The target is large ribosomal subunit protein uL23 from Buchnera aphidicola, and the binder is a 125-residue nanobody.

Target sequence: MISEERLLKILLSPHVSEKTSISMEKFNTVVLKVLNNATKYEIKYAVKKIFDVDVDSIKTLKVKGKKKRQSNRIIQRSHWKKAYIKVKKGCNLDFIGNTE

Starting nanobody sequence: QVQLVESGGGSVQAGGSLRLSCAASGQMEDIYTYGWFRQAPGKEREGVAALYLNFGHAYYADSVKGRFTVSLDNAKNTVYLQMNSLKPEDTALYYCAALGEDDDDDDDDDGNTYWGQGTQVTVSA

Computed backbone of the complex, before any changes:
Amino acid sequence: MISEERLLKILLSPHVSEKTSISMEKFNTVVLKVLNNATKYEIKYAVKKIFDVDVDSIKTLKVKGKKKRQSNRIIQRSHWKKAYIKVKKGCNLDFIGNTE
Amino acid sequence: QVQLVESGGGSVQAGGSLRLSCAASGQMEDIYTYGWFRQAPGKEREGVAALYLNFGHAYYADSVKGRFTVSLDNAKNTVYLQMNSLKPEDTALYYCAALGEDDDDDDDDDGNTYWGQGTQVTVSA
Repeated sequence: MISEERLLKILLSPHVSEKTSISMEKFNTVVLKVLNNATKYEIKYAVKKIFDVDVDSIKTLKVKGKKKRQSNRIIQRSHWKKAYIKVKKGCNLDFIGNTE
Repeated sequence: QVQLVESGGGSVQAGGSLRLSCAASGQMEDIYTYGWFRQAPGKEREGVAALYLNFGHAYYADSVKGRFTVSLDNAKNTVYLQMNSLKPEDTALYYCAALGEDDDDDDDDDGNTYWGQGTQVTVSA
């Protein structure tokens, strides 16, 4: 069972671009930034619980965190995961924000 | 580094209202989500409400929907939890949390969670 603390921290932000706007319109697919160690099961559960949206399928891609310089050191920001989430037709997507 | 200080807890009769405050300070531009959690004696800590900043979305646990409202005052960097129609089962230690990017060198990639000290809410029958 996923703890509630972890469940609430999985979803970080929508990932919005011209490509992702097309995916939403044509393929019922939203793209989110999620925790790097989030599993597909955890992402599906979090989306359903937090946004009340049924999920058909999920594909994920790890994204390397950006490096930054701090004083004379290079530190690496946390890695994250891009989640391509296919939602059922007719779901309310207002939580993703407007791209139009 | 984010520091969170809760206030506004206290004792109230059932049906009453309280407003909790969570003043945030430090490097807050990397915060994705503010959350309110609570823990009653002998129970696990549970999520109560969350404000997802990048989604513009507020989540509420079923037990508090319609009674609690989470909000953010950006000018004061303060997160509020307005609690109306309080019930004895709302009695708990309430914690503010901030969830953000992990800035350290470990490869955990779990994001950072910052916690406040907690503020007690007691609801009498």

The site on the target combines nonpolar residues, including L8, L11, L12, P14, L35, I50 and F51, with the lysines K9 and K33 and a polar loop, R77 to H79. Residues are numbered sequentially along each chain, not by an antibody scheme. All structures and binding effects here are model predictions, and experiments might show something different.

Each design mutates the nanobody and is compared with the parent sequence, the best one so far.

## Design 1: positions 59, 102 and 111

The mutations are Y59->E, D102->Q and G111->D. In CDR2, Y59 lies against target L8, K49 and I50. In CDR3, D102 hydrogen-bonds to target S78, and G111 grazes target K9 and L35.

The combination is predicted to impair binding severely. E59 only brushes target K49 and I50, Q102 keeps part of the bonding to S78, and D111 adds little. Losing an aromatic cover for nonpolar surface is a plausible cause, though no mutation is tested alone.

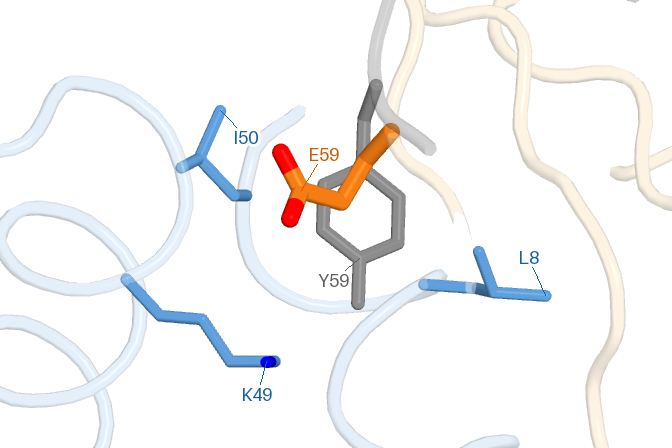
Y59->E beside target L8, K49 and I50, with the old side chain gray, the new one orange and target residues blue. In every panel, a dashed line is a polar contact in that particular model; the text counts only contacts that most of the models share.

## Design 2: positions 55, 103 and 113

This design makes F55->R, D103->E and T113->S. F55, in CDR2, nestles among target L11, L12, S13, P14, L32 and F51. D103 skims target I75 and R77, while T113 hydrogen-bonds to target K9.

These changes are predicted to be very harmful, and the nanobody cannot be placed reliably. The likeliest reason is that charged arginine suits a largely hydrophobic pocket poorly.

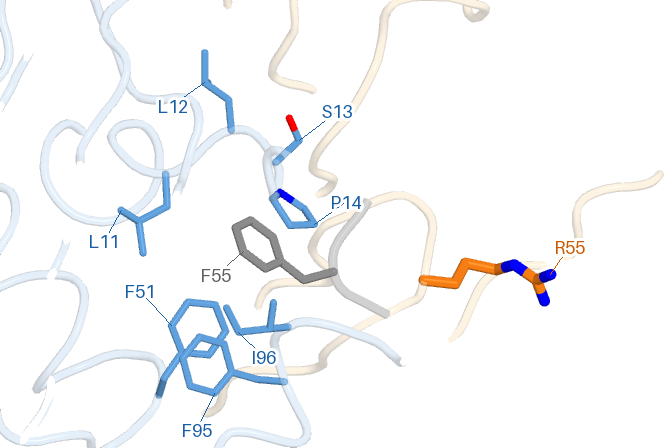
F55->R, laid onto the parent's pose, near target L11, L12, P14 and F51.

## Design 3: position 105

D105->Y replaces a CDR3 aspartate that only grazes target Q76.

It is predicted to be harmless, but no help. Y105 rests against target H79 and hydrogen-bonds to it, so new contacts do not always bring a gain. The parent sequence stays.

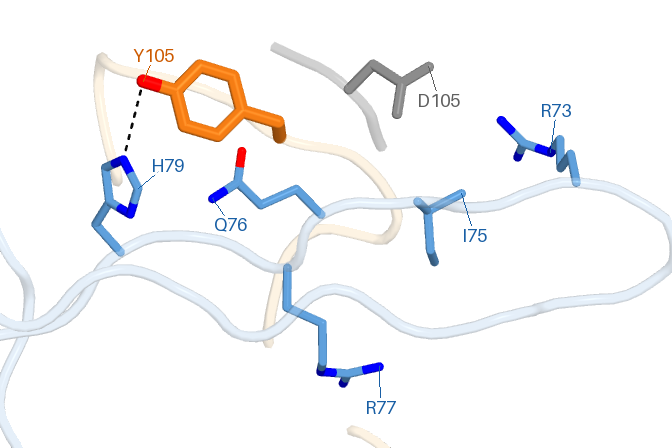
D105->Y near target Q76, R77 and H79.

## Design 4: position 111

G111->Y adds a large side chain where glycine makes faint contact with target K9 and L35.

The mutation is predicted to improve binding. Y111 lies against target L12, L35 and S78 and hydrogen-bonds to the H79 backbone. Binder D110 also takes over from D102 in bonding to target S78. The ring probably helps by covering leucine surface that glycine leaves open. This becomes the parent sequence.

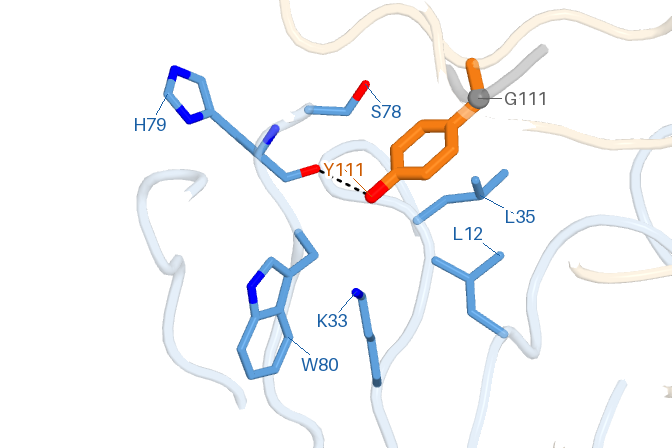
G111->Y among target L12, L35, S78 and H79.

## Design 5: positions 54, 55 and 104

Here the mutations are N54->Y, F55->V and D104->H. N54 touches target S13, F55 fills its pocket, which now includes target F95, and D104 brushes target Q76.

Binding is predicted to be greatly impaired, and no dependable pose emerges. Valine may be too small for the pocket, although the bulky tyrosine next door could also interfere.

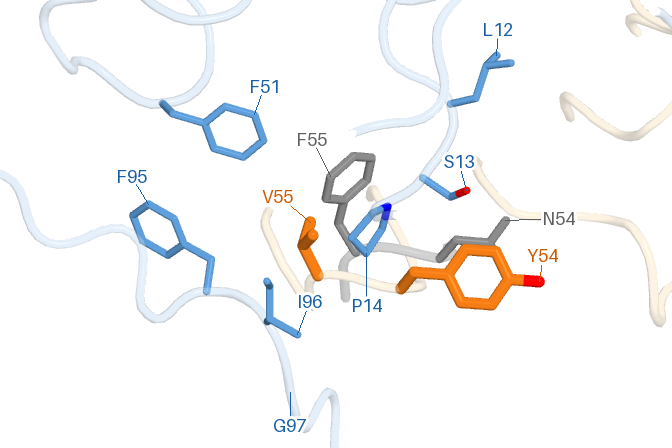
F55->V and N54->Y near target L12, S13, P14, F51 and F95.

## Design 6: position 102

D102->N removes the charge from a residue that now has only light contact with target S78.

Predicted binding is essentially unchanged. N102 touches the serine just as lightly, suggesting that this charge contributes little. The mutation is not kept.

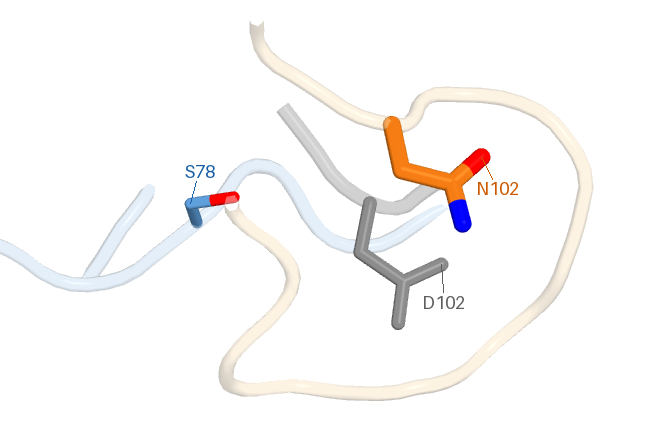
D102->N beside target S78.

## Design 7: position 103

D103->Y alters a residue at the fringe of target Q70 and I75.

The effect on binding is predicted to be neutral. Y103 settles against target I75, but binder D30 and E101 lose their salt bridges to target R77, and binder E46 nears the like-charged target E4. Gains and losses may cancel, and the parent sequence stands.

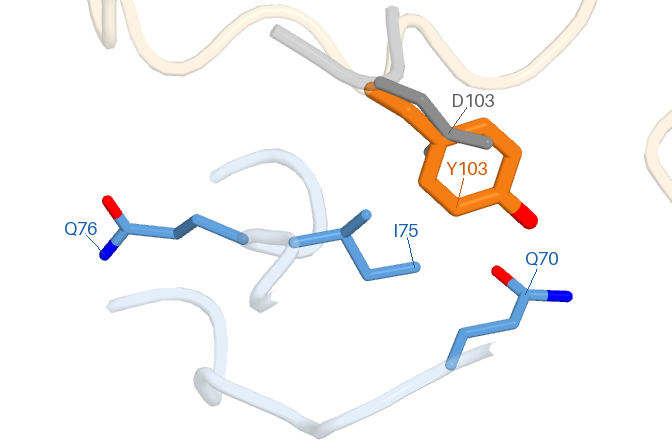
D103->Y near target Q70, I75 and Q76.

## Design 8: position 110

D110->G deletes the side chain of a residue that forms a backbone hydrogen bond with target S78.

The deletion is predicted to be harmless. Glycine keeps the bond, which evidently does not need the aspartate side chain. With no gain, it is not carried forward.

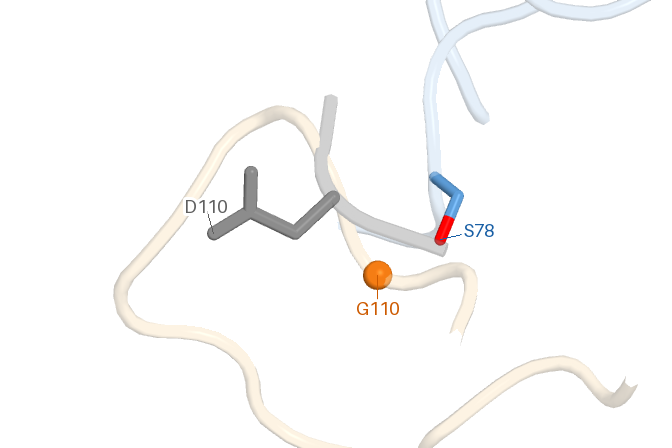
D110->G next to target S78.

## Design 9: positions 32, 33 and 59

This design combines Y32->F, T33->F and Y59->F. In CDR1, Y32 contacts target L12 and hydrogen-bonds to K33, while T33 skims target L8 and L11. Y59 covers target L8, K49 and I50 and here hydrogen-bonds to K49.

Together they are predicted to impair binding. F32 and F59 keep their leucine contacts but lose the bonds to the lysines, and F33 only grazes target L8. The pose shifts, and the salt bridges to target R77 disappear. The missing hydroxyls, the added bulk at position 33, or both may be responsible.

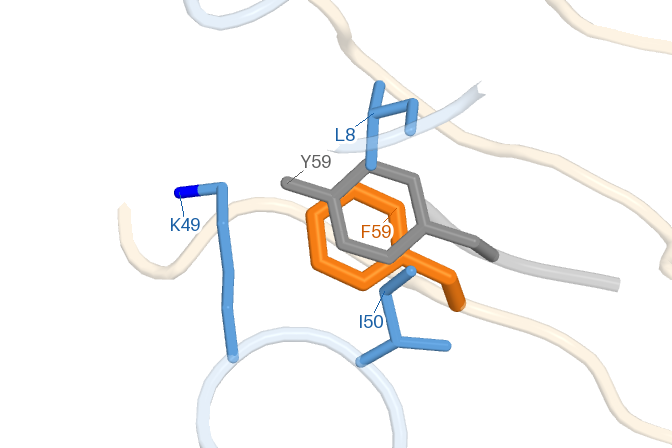
Y59->F against target L8, K49 and I50.

## Design 10: positions 55, 57 and 101

F55->W enlarges the pocket residue and comes with H57->L and E101->Q. H57 touches target F51 and hydrogen-bonds to the I50 backbone. E101 forms a salt bridge with target R77 and hydrogen bonds with S78.

The set is predicted to be strongly harmful. W55 loses target L12, L57 cannot bond to I50, and Q101 has no lasting contact. Binder Y32 also loses its bond to target K33. Any of these losses could contribute.

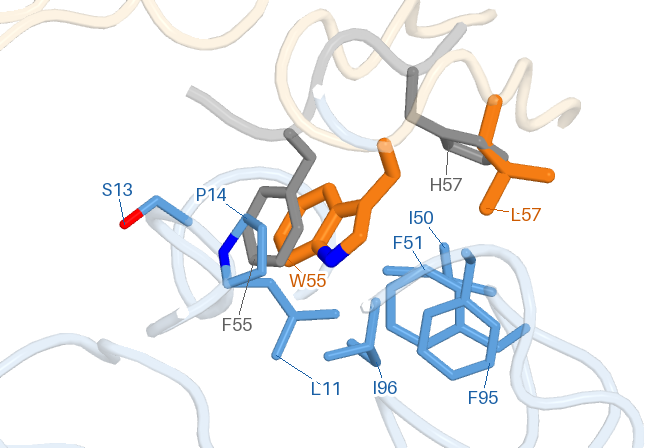
F55->W and H57->L near target L11, P14, I50, F51 and F95.

## Design 11: positions 99, 103 and 105

CDR3 receives L99->F, D103->Y and D105->Y. L99 rests against target K9, D103 brushes target Q70 and I75, and D105 forms a salt bridge with target R73 in this parent.

The trio is predicted to be helpful. F99 reaches target L12 and L35 as well as K9, Y103 lies against I75, and Y105 only grazes Q76. Each tyrosine was neutral alone, so the wider hydrophobic reach of F99 is the likeliest explanation, though it is not isolated. All three enter the parent sequence.

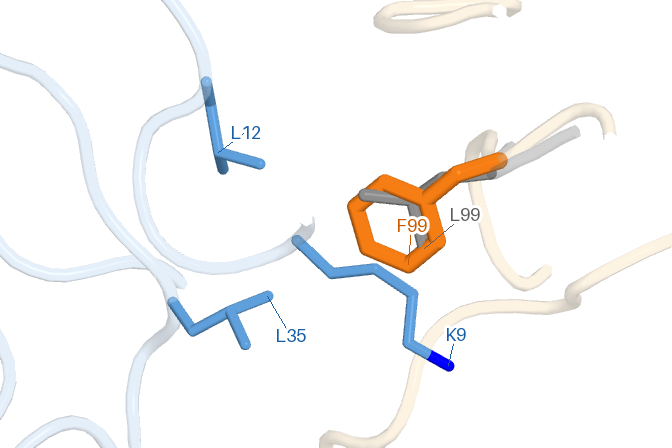
L99->F beside target K9, L12 and L35.

## Design 12: positions 55, 99 and 105

The mutations are F55->M, F99->I and Y105->F. F55 occupies its pocket, F99 spans target K9, L12 and L35, and Y105 skims target Q76.

This design is predicted to impair binding. M55 loses target L32 and F95, I99 keeps only K9, and F105 makes no steady contact. The aliphatic replacements probably cover less nonpolar surface than the rings did.

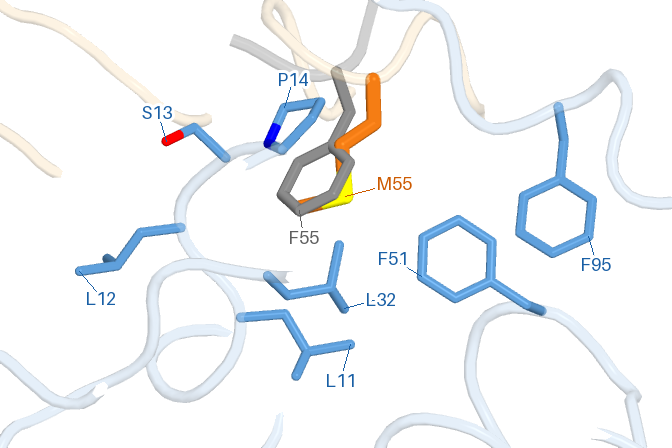
F55->M among target L11, L12, P14, L32, F51 and F95.

## Design 13: positions 55, 59 and 105

F55->L, Y59->Q and Y105->S remove the rings that contact the target's P14 pocket, its L8, K49 and I50 patch, and, faintly, its Q76.

A large loss of binding is predicted. L55 no longer reaches target L12, L32 or F95, Q59 keeps only I50, and S105 has no stable partner. The pose shifts, breaking the bond from binder Y52 to the target L8 backbone. The two CDR2 rings may help hold the nanobody in position.

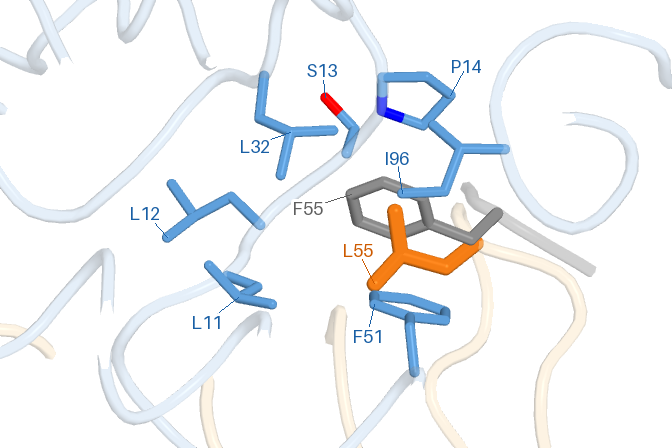
F55->L near target L11, L12, P14, L32 and F51.

## Design 14: positions 30, 110 and 111

This design makes D30->S, D110->G and Y111->V. In this parent, D30 has no steady contact and D110 brushes target S78. Y111 lies against target L12, L35 and S78 and bonds to the H79 backbone.

The changes are predicted to be harmless overall. S30 remains free, G110 forms a backbone bond with target S78, and V111 contacts target K9 and L35. A branched hydrophobic residue can apparently stand in for the ring at 111. The parent sequence is retained.

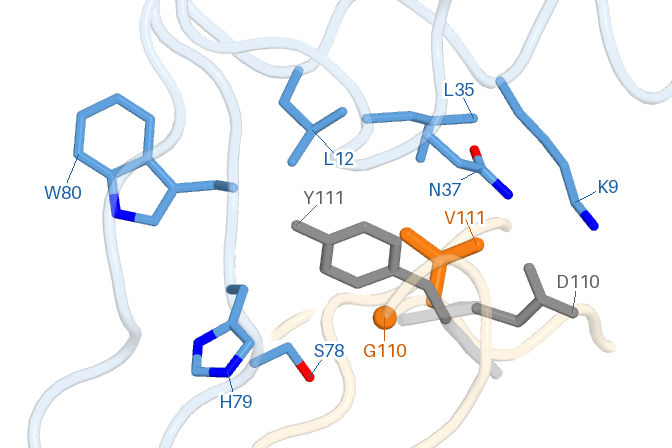
Y111->V and D110->G near target K9, L12, L35 and S78.

## Design 15: positions 31, 108 and 111

Here I31->T and D108->P accompany Y111->I. Neither I31 nor D108 holds a steady contact, whereas Y111 touches target L12, L35, S78 and H79.

The combination is predicted to improve binding. T31 stays free, but P108 rests against target H79 and forms a backbone-to-backbone hydrogen bond with it. I111 contacts target K9 and L35 and adds a backbone bond to K9. Binder D109 gains a bond to target N37, and binder E29 a salt bridge to target K68. Proline may stiffen the loop while isoleucine fits beside L35, but their effects cannot be separated. This becomes the parent sequence.

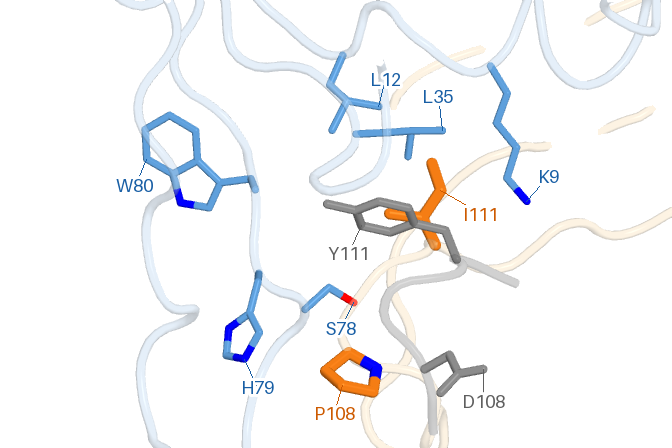
Y111->I and D108->P near target K9, L35, S78 and H79.

## Design 16: positions 59, 109 and 110

The mutations are Y59->D, D109->L and D110->F. Y59 covers target L8, K49 and I50. D109 hydrogen-bonds to target N36 and N37, and D110 pairs with target K9 through a salt bridge while bonding to S78.

The result is predicted to be harmful. D59 keeps only target I50, L109 leans on N36 and H79 without the hydrogen bonds, and F110 just grazes S78. The cost probably comes from uncovering nonpolar surface, giving up polar pairings, or both.

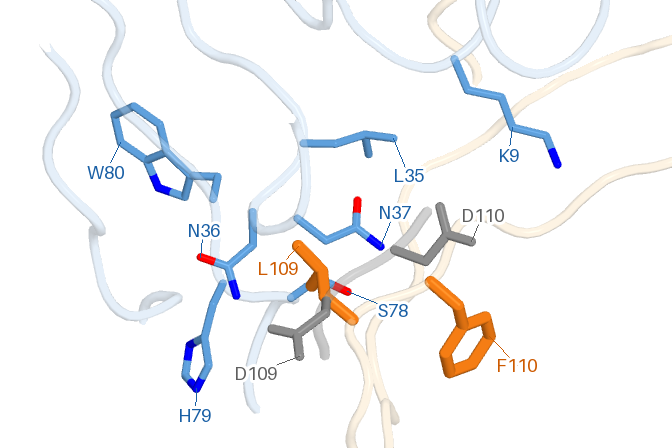
D109->L and D110->F near target K9, N36, N37, S78 and H79.

## Design 17: position 55

F55->Y adds a hydroxyl to the ring lying among target L11, L12, S13, P14, L32, F51 and F95.

This mutation is predicted to impair binding. Y55 keeps all these neighbours and gains a hydrogen bond to the target S13 backbone, while binder E29 loses its salt bridge to target K68. The contacts do not clearly explain the decline, but burying a hydroxyl may cost more than the new bond repays.

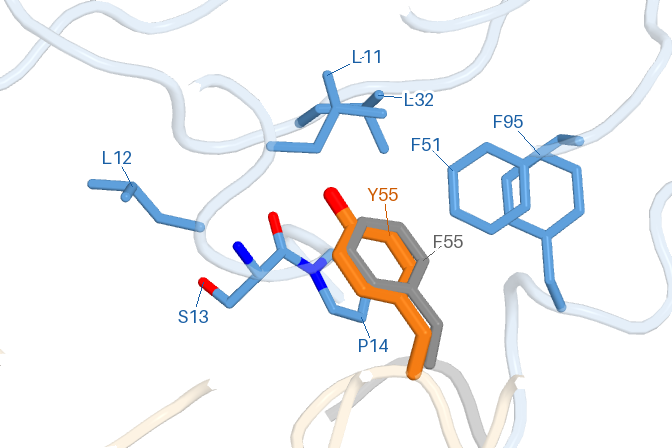
F55->Y among target L11, L12, S13, P14, F51 and F95.

## What the target wants

Design 15 is the best overall, with a confidently modelled interface and far better predicted binding than the start. It carries I31->T, L99->F, D103->Y, D105->Y, D108->P and G111->I.

Final sequence: QVQLVESGGGSVQAGGSLRLSCAASGQMEDTYTYGWFRQAPGKEREGVAALYLNFGHAYYADSVKGRFTVSLDNAKNTVYLQMNSLKPEDTALYYCAAFGEDYDYDDPDDINTYWGQGTQVTVSA

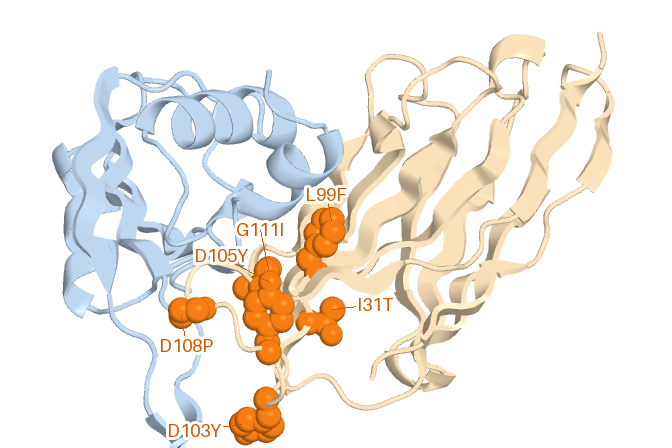
The final complex, with the target pale blue, the binder pale orange and side chains that differ from the start as orange spheres.

The predictions favor phenylalanine at binder position 55, in the pocket around target L11, P14 and F51. Every design replacing it fares worse, although only tyrosine is tested alone. They also favor keeping Y59 over target L8, K49 and I50, on evidence from combined mutations. Binder Y32, Y52 and H57 supply hydrogen bonds around this core.

In CDR3, the predictions favor hydrophobic side chains near target K9 and L35, best represented by F99 and I111, along with P108 against target H79. Acidic residues at 101, 109 and 110 have polar partners in target R77, N36 and K9, though 110 tolerates glycine in earlier parents. Positions 102, 103 and 105 appear permissive.

The changes to avoid, by these predictions, are replacing the CDR2 rings with smaller or charged side chains, enlarging F55 or giving it a hydroxyl, and stripping away several polar pairings at once.